The target is a bacterial HTH HARE-type domain-containing protein: MTLHEAIIKLLKEKGTPMTTTEIANALNENKWYLKKDKSEITPFQIHGRTKNYDKLFRRLGNTVYLVTD

The starting binder is an antibody Fv: VH: EVQLVQSGAEVKKPGSSVKVSCKASGGTFRRSRFSWVRQAPGQGLEWMGVINLKWGLINYAQKFQGRVTITADESTSTAYMELSSLRSEDTAVYYCARWLMEDPPSSPYYWGQGTLVTVSS VL: NFMLTQPHSVSESPGKTVTISCTRSSGSINPLFLQWYQQRPGSAPTTVIYEGSNRPSGVPDRFSGSIDSSSNSASLTISGLKTEDEADYYCQSRDVNRGAEVFGGGTKLTVL

Modelled complex:
């Protein structure tokens, strides 16, 4: 599972927008996505990935929304 | 095997309340999202609200805001929906539906058998 | 904030193929949040398609689901129609950002 796919599934599971910190903490706990070096996922990585996938995600401050419109 | 067994049919007077139960078996109860959906005679499915046990979140449809209360009891593996200030228009079959959040989540919704609530004077 | 529109009724002969549409009024339709339910007369709904195209265990492979992004719609296709397929069919999605569920109006399938 790619990182952006894991973020989508997490937002689907919770059913509300999530902060980059909440996403990072949840993915580090559930391990749906693992980095090759096995280091922890950081809020900065979530921010960068969601910025690069702006067809899938909208952000307001640190809060990540699924694009549905 | 995931099963949802709802409480029996009820006949209620206008102005009273009803509380419908939905006992779940199979899977981990706290990994559940329970939706409540009703169907008036000859009509379609109407969403009332949801409780997400894993995340501790509750949402209600605007139409039912203020009249509906959704709760759960982990010790009995039972979800509840209470509808107050009943009117004849609330006569319907009430369903619970469960989405089991596997890790990662990918599952169908499972449905209870329905509970007929008749509101009449 | 969006609606799911289905045809009120469809009909087709046994052994033929029928397609039931589900069109989202605003925002993009997303298979991750799309379900199809079958409701036979007098019975509770059961899931026949989840997450756009997946079949639950026990659902025959003549049931299939698809998404058309260009028309912003989902389709339920039932091939090899049998008389037991006569039922009401509902599509359902989620407004994830509001935590709400949205049902289509339902489609009555008649097998003639």
């Amino acid at each position: 599972m790619t990182l952006h796919e894991a973020i989508i599934k997490l937002l689907k599971e919770k059913g509300t927008p999530m902060t980059t910190t909440e996403i990072a903490n949840a993915l580090n706990e559930n391990k749906w996505y693992l980095k090759k070096d096995k280091s922890e996922i950081t809020p900065f990585q979530i921010h960068g990935r969601t910025k690069n996938y702006d067809k899938l995600f909208r952000r307001l401050g640190n809060t990540v929304y699924l694009v549905t419109d | 095997e995931v099963q949802l067994v709802q409480s029996g049919a009820e006949v209620k007077k206008p102005g009273s309340s009803v509380k419908v139960s939905c006992k779940a078996s199979g899977g981990t109860f706290r990994r559940s999202r329970f939706s409540w959906v009703r169907q008036a005679p000859g009509q379609g499915l109407e969403w009332m609200g949801v409780i997400n046990l894993k995340w501790g979140l509750i949402n209600y449809a605007q139409k039912f805001q203020g009249r509906v209360t959704i709760t759960a009891d982990e010790s009995t593996s039972t979800a509840y929906m209470e509808l107050s200030s009943l009117r004849s228009e609330d006569t319907a079959v009430y369903y619970c539906a469960r989405w089991l959040m596997e890790d990662p989540p990918s599952s169908p919704y499972y449905w209870g058998q329905g509970t007929l609530v008749t509101v009449s004077s | 904030n969006f609606m799911l529109t289905q045809p009120h009724s469809v009909s087709e002969s046994p052994g033929k193929t029928v397609t039931i549409s589900c069109t989202r009024s605003s925002g993009s339709i997303n298979p991750l949040f799309l379900q199809w339910y079958q409701q036979r007369p007098g019975s509770a709904p059961t899931t026949v398609i989840y997450e756009g195209s997946n079949r639950p265990s026990g659902v025959p492979d003549r049931f299939s689901g698809s998404i058309d992004s260009s028309s912003n719609s989902a389709s339920l296709t039932i091939s090899g129609l049998k008389t037991e397929d006569e039922a009401d069919y509902y599509c359902q999605s989620r407004d994830v950002n509001r935590g709400a569920e949205v049902f289509g109006g339902g489609t009555k399938l008649t097998v003639l």

The site takes in the target's helix from Ile8 to Lys14, the loop from Gly15 to Met18, Trp32, and a strand and tail running from Tyr65 to Asp69. Binder residues are marked VH or VL, and unmarked residues belong to the target. Numbering is sequential along each chain. All structures and outcomes here are computed predictions, and none has been checked by experiment.

Problem: Is the interaction with the target likely to be reinforced by VH W55S?

Solution: No, it is predicted to be severely undermined. In CDR-H2, VH Trp55 lies against Leu10, Glu13, Lys14 and Met18 and hydrogen-bonds to Glu13. The serine variant cannot be placed reliably on the target, probably because so small a side chain cannot replace the broad indole surface.

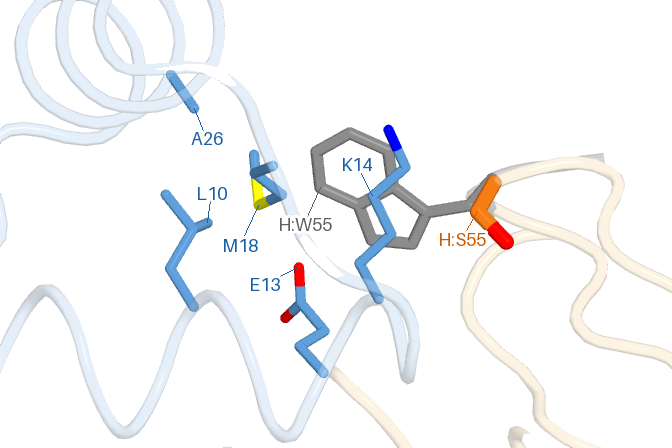
VH W55S is overlaid on the earlier pose near Leu10, Glu13, Lys14 and Met18, with the old side chain gray, the new one orange and target residues blue. Only one of the repeated predictions is pictured each time, with dashes for its possible hydrogen bonds; the text counts only contacts that most of the models share.

Problem: Say we engineer VH W55D/VL R98H into the binder. Is the prediction a gain, a loss, or no real change in binding?

Solution: A large loss, with no dependable binding mode. Aspartate removes the ring of VH Trp55 and would bring a negative charge near Glu13. VL Arg98 in CDR-L3 has no steady target contact, so the VH replacement is the likelier cause, although the two are not separated.

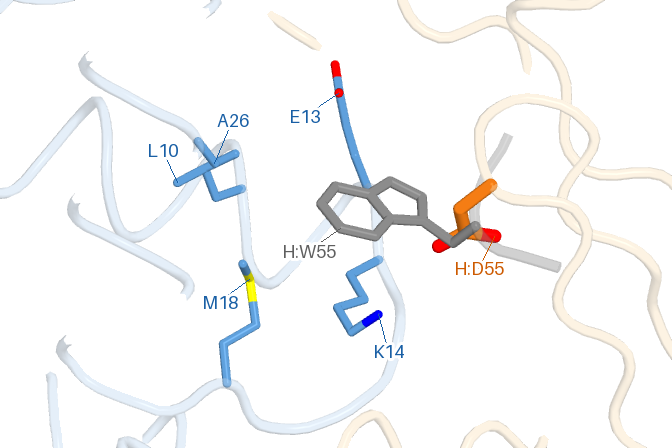
VH W55D is shown with Leu10, Glu13, Lys14 and Met18.

Problem: How should the VH W55K/VH E102N variant rank against the best design so far in predicted binding?

Solution: Far below it, so the starting design stays. VH Glu102 in CDR-H3 only grazes Glu13, and the variant's placement is too uncertain to assign new contacts. Lysine could in principle pair with Glu13, but a flexible charged chain seems a poor substitute for the flat ring of VH Trp55.

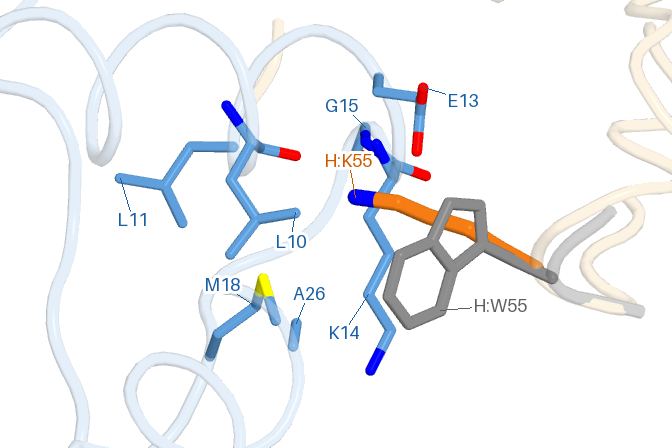
VH W55K is overlaid on the earlier pose beside Leu10, Glu13, Lys14 and Met18.

Problem: Would VL V96I be expected to disrupt binding to the target?

Solution: No, it enhances predicted binding and is carried forward. VL Val96 in CDR-L3 rests against Gly15 and Leu66. Isoleucine keeps both contacts and also reaches Leu11. Its extra carbon plausibly fills the hydrophobic space between the two target leucines while preserving valine's branching next to the backbone.

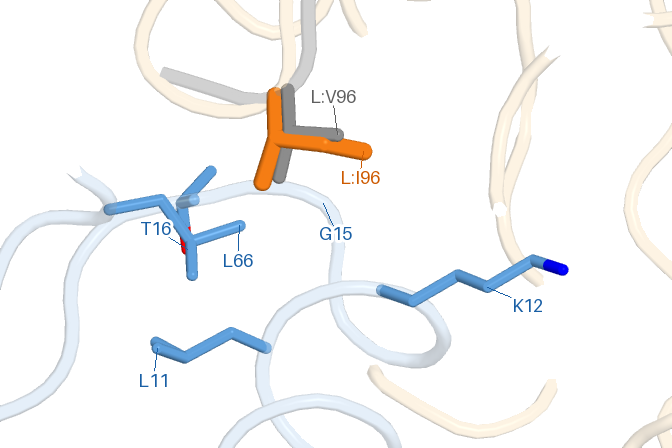
VL V96I is shown with Leu11, Gly15 and Leu66.

Problem: Is VL I96S likely to reinforce the interaction?

Solution: No, it is expected to undermine it badly. Where VL Ile96 fits against Leu11, Gly15 and Leu66, serine only brushes Gly15, Thr16, Pro17, Leu66 and Thr68. A short polar side chain presumably leaves the hydrophobic patch poorly covered.

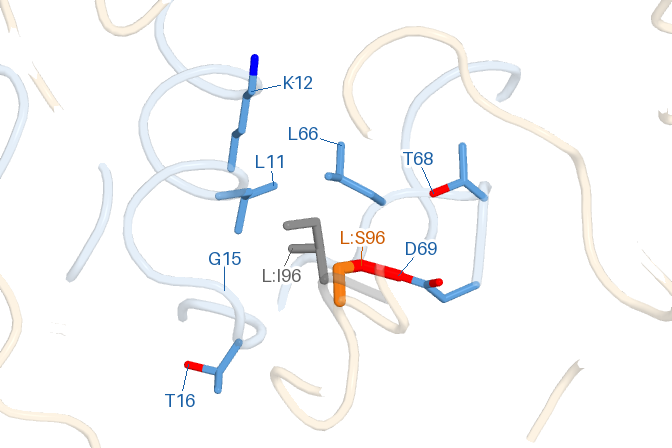
VL I96S is shown with Leu11, Gly15, Thr16, Leu66 and Thr68.

Problem: Suppose the binder carries VL S28I/VL N97E. Gain, loss, or no real change in modelled binding?

Solution: A loss. In CDR-L1, VL Ser28 shares a backbone hydrogen bond with Thr68, whereas isoleucine simply leans on that residue. In CDR-L3, VL Asn97 contacts Tyr65 and hydrogen-bonds to the Leu66 backbone. Glutamate keeps Tyr65 and adds a salt bridge to Arg58 and a backbone hydrogen bond to Asp69, but gives up the Leu66 bond. The original hydrogen bonds may be worth more than the new contacts, though neither replacement is tested alone.

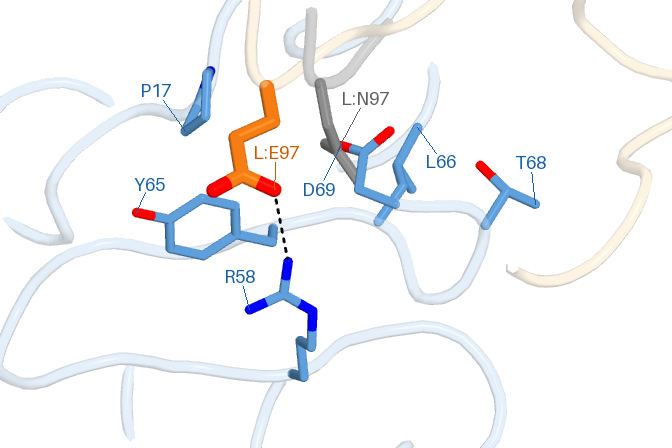
VL N97E is shown with Arg58, Tyr65, Leu66 and Asp69.

Problem: Where should VL I96L rank against the best design so far in computed binding?

Solution: Below it. Leucine touches Gly15 and Asp69 but loses isoleucine's contacts with Leu11 and Leu66. Neighbouring VL Asn97 also lets go of Tyr65 and the Leu66 backbone. Leucine and isoleucine are equal in size and both hydrophobic, so the position of the branch appears to matter.

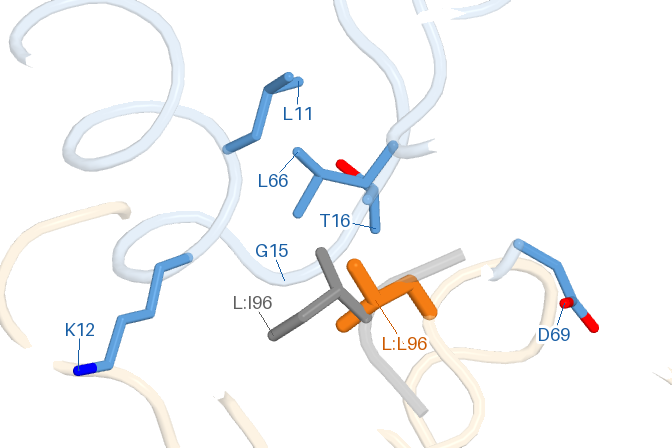
VL I96L is shown with Leu11, Gly15, Leu66 and Asp69.

Problem: Would VH K54V/VL G27Y be predicted to disrupt binding?

Solution: Yes, severely, and no trustworthy complex emerges. VH Lys54 in CDR-H2 lies along Glu13 and forms a salt bridge that valine cannot make. VL Gly27 in CDR-L1 has a backbone hydrogen bond with Thr68, which a bulky tyrosine might disturb. Either replacement, or both, could be responsible.

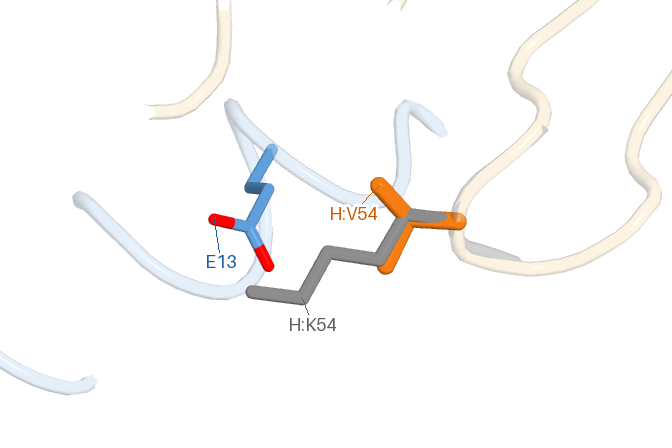
VH K54V is overlaid on the earlier pose next to Glu13.

Problem: Is the interaction likely to be reinforced by VL G27K/VL N30L?

Solution: Yes, it is predicted to be reinforced, and both CDR-L1 replacements are carried forward. Like the glycine before it, VL Lys27 hydrogen-bonds to the Thr68 backbone, and it also lies against Thr68 and Asp69. A positive side chain may suit this acidic end of the target. Neither VL Asn30 nor VL Leu30 makes a steady contact here, but an indirect contribution remains possible. Elsewhere, VL Phe33 gains contact with Ile8, and VL Ile96 with Thr16.

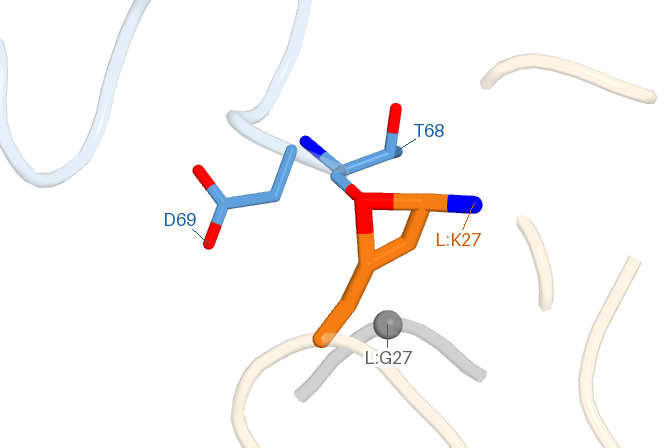
VL G27K is shown with Thr68 and Asp69.

Problem: Say we introduce VH N52W. Gain, loss, or no real change in predicted binding?

Solution: A large loss. VH Asn52 in CDR-H2 hydrogen-bonds to the backbone of Glu13 and Lys14, at the end of the target helix. With tryptophan, the binder finds no convincing position. The large ring probably cannot fit where the small amide makes those bonds.

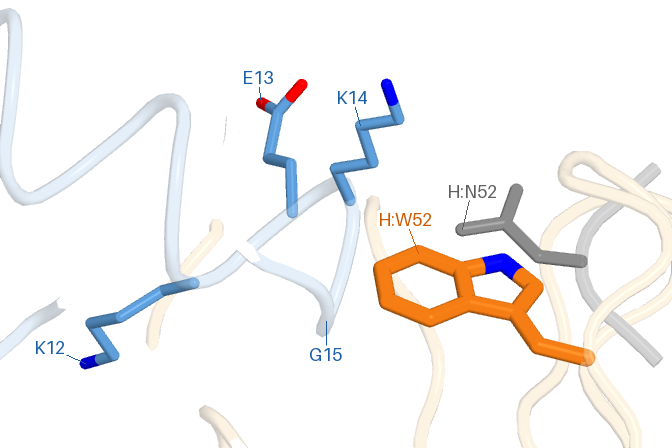
VH N52W is shown with Lys12, Glu13, Lys14 and Gly15.

Problem: How should VH N52V/VH W55Y rank against the best design so far in modelled binding?

Solution: Far below it. The binder sits differently on the target, and VH Val52 makes no steady contact in place of asparagine's hydrogen bonds. VH Tyr55 leaves tryptophan's partners Leu10, Glu13 and Lys14, instead touching Lys12 and Leu66 and hydrogen-bonding to Asp69. An aromatic ring at VH 55 thus seems insufficient to hold the original arrangement, at least without VH Asn52.

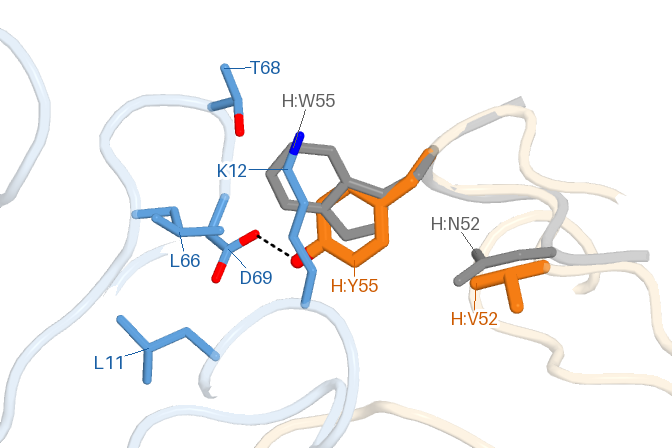
VH N52V/VH W55Y is shown near Lys12, Leu66 and Asp69, with the old binder overlaid on the variant's pose.

Problem: Would VL G99Y be expected to disrupt binding?

Solution: No, predicted binding looks about the same, and the replacement is not kept. VL Gly99 in CDR-L3 skims Gly15, while tyrosine covers Gly15 and Thr16 and hydrogen-bonds to the Lys14 backbone. Among other shifts, however, VH Asn52 loses its own bond to that backbone and VL Phe33 loses Ile8. The gains and losses may simply cancel.

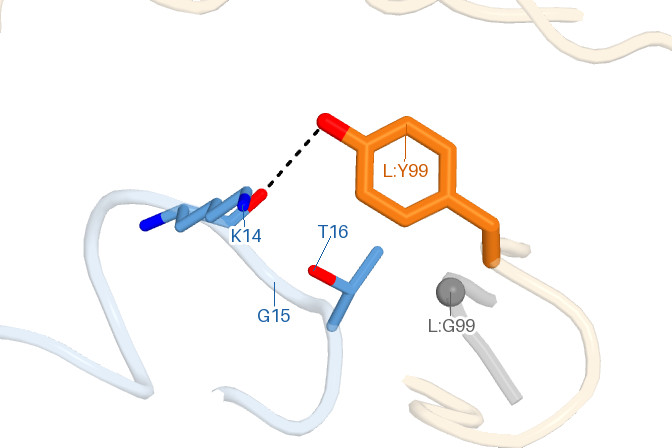
VL G99Y is shown with Lys14, Gly15 and Thr16.

Problem: Is VH L57Q likely to reinforce the interaction?

Solution: No, the computed interaction is much weaker. VH Leu57 in CDR-H2 rests on Lys14, and so does glutamine, although its polar amide may suit the lysine's hydrocarbon stem less well. Further away, VH Pro104 loses Met1, VH Pro105 loses Trp32 and VL Phe33 loses Ile8. The local contacts do not explain so large a drop.

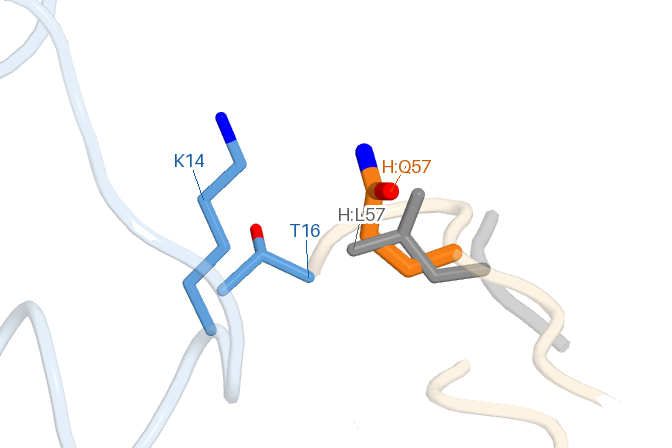
VH L57Q is shown with Lys14 and Thr16.

Problem: Suppose we engineer in VH W99R/VL I96V. Gain, loss, or no real change in expected binding?

Solution: A large loss, leaving the binder's placement unresolved. VH Trp99 in CDR-H3 lies across Lys12 and Glu13, and arginine would trade its ring for a positive charge near Lys12. VL Ile96, which touches Leu11, Gly15, Thr16 and Leu66, reverts to the less favored valine. Since valine allows a defined complex in the starting design, the arginine probably adds harm of its own.

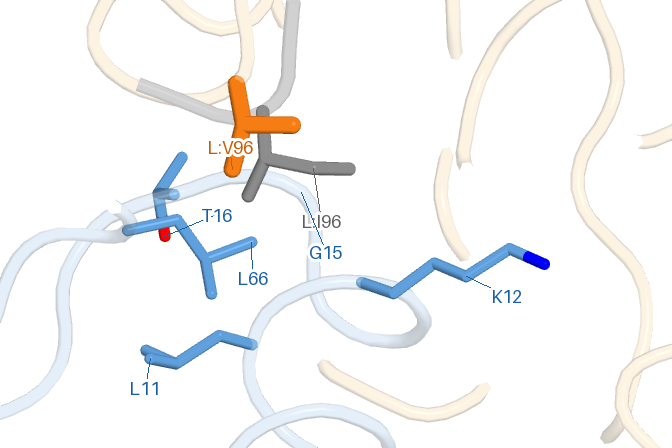
VL I96V is shown with Leu11, Gly15, Thr16 and Leu66.

Problem: How should the VL R94Q variant rank against the best design so far in predicted binding?

Solution: Above it, and the replacement is kept. VL Arg94 in CDR-L3 lies against Lys12 and hydrogen-bonds to its backbone, whereas glutamine makes only glancing contact with Lys12, Gly15 and Asp69. Meanwhile VH Arg33 in CDR-H1 gains hydrogen bonds to the backbone of Lys12 and Glu13, and VL Leu30 reaches Thr68. VH Trp55 loses its packing against Glu13 but retains the hydrogen bond. Removing one arginine may let the other engage the end of the helix.

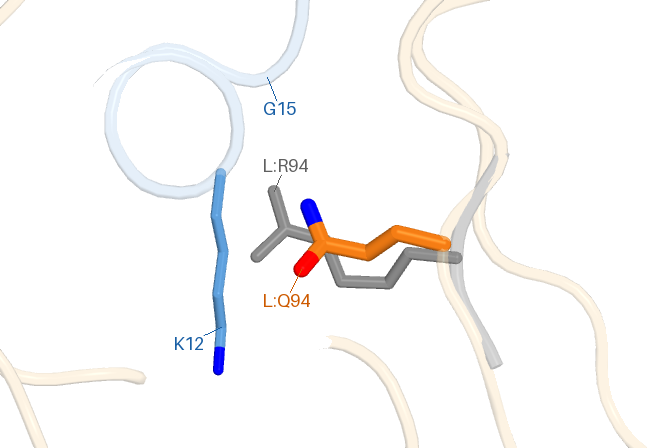
VL R94Q is shown with Lys12 and Gly15.

The best design overall carries VL G27K/N30L/R94Q/V96I and ranks far above the start in predicted binding, with a confidently modelled interface: VH: EVQLVQSGAEVKKPGSSVKVSCKASGGTFRRSRFSWVRQAPGQGLEWMGVINLKWGLINYAQKFQGRVTITADESTSTAYMELSSLRSEDTAVYYCARWLMEDPPSSPYYWGQGTLVTVSS VL: NFMLTQPHSVSESPGKTVTISCTRSSKSILPLFLQWYQQRPGSAPTTVIYEGSNRPSGVPDRFSGSIDSSSNSASLTISGLKTEDEADYYCQSQDINRGAEVFGGGTKLTVL

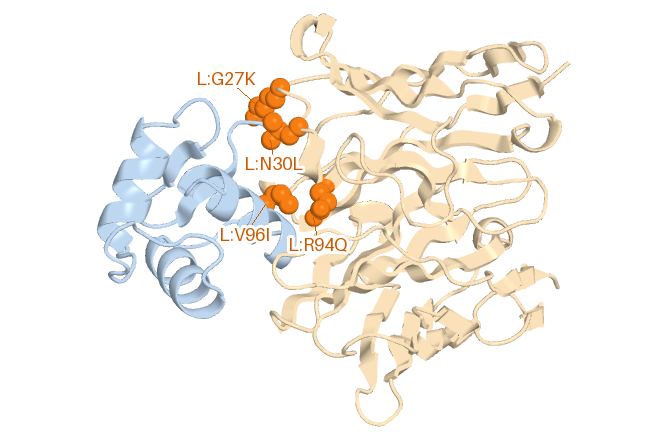
The whole final complex shows the target in pale blue and the binder in pale orange, with side chains that differ from the start as orange spheres.

The predictions favor a binder that surrounds the end of the target helix, from Lys12 to Lys14. Its backbone takes hydrogen bonds from a small amide at VH Asn52 and from VH Arg33, which engages when VL 94 is glutamine. Its side chains suit a broad indole at VH Trp55 and a nonpolar VH Leu57. The best design also keeps VH Trp99 across Lys12 and Glu13 and the salt bridge from VH Lys54 to Glu13, though both are replaced only in paired variants. The salt bridge from VL Glu51 to Lys12 persists but is never probed.

Beside the helix, the predictions favor isoleucine at VL 96, spanning Leu11 and Leu66, over valine, leucine and especially serine. Paired variants also support keeping VL Asn97 against the Leu66 backbone and placing VL Lys27 and VL Leu30 by the target's tail. The changes to avoid are small or charged residues at VH 55, bulk at VH 52, and polar residues at VH 57 or VL 96. Added contacts appear to offer little when they displace existing hydrogen bonds to the target's backbone.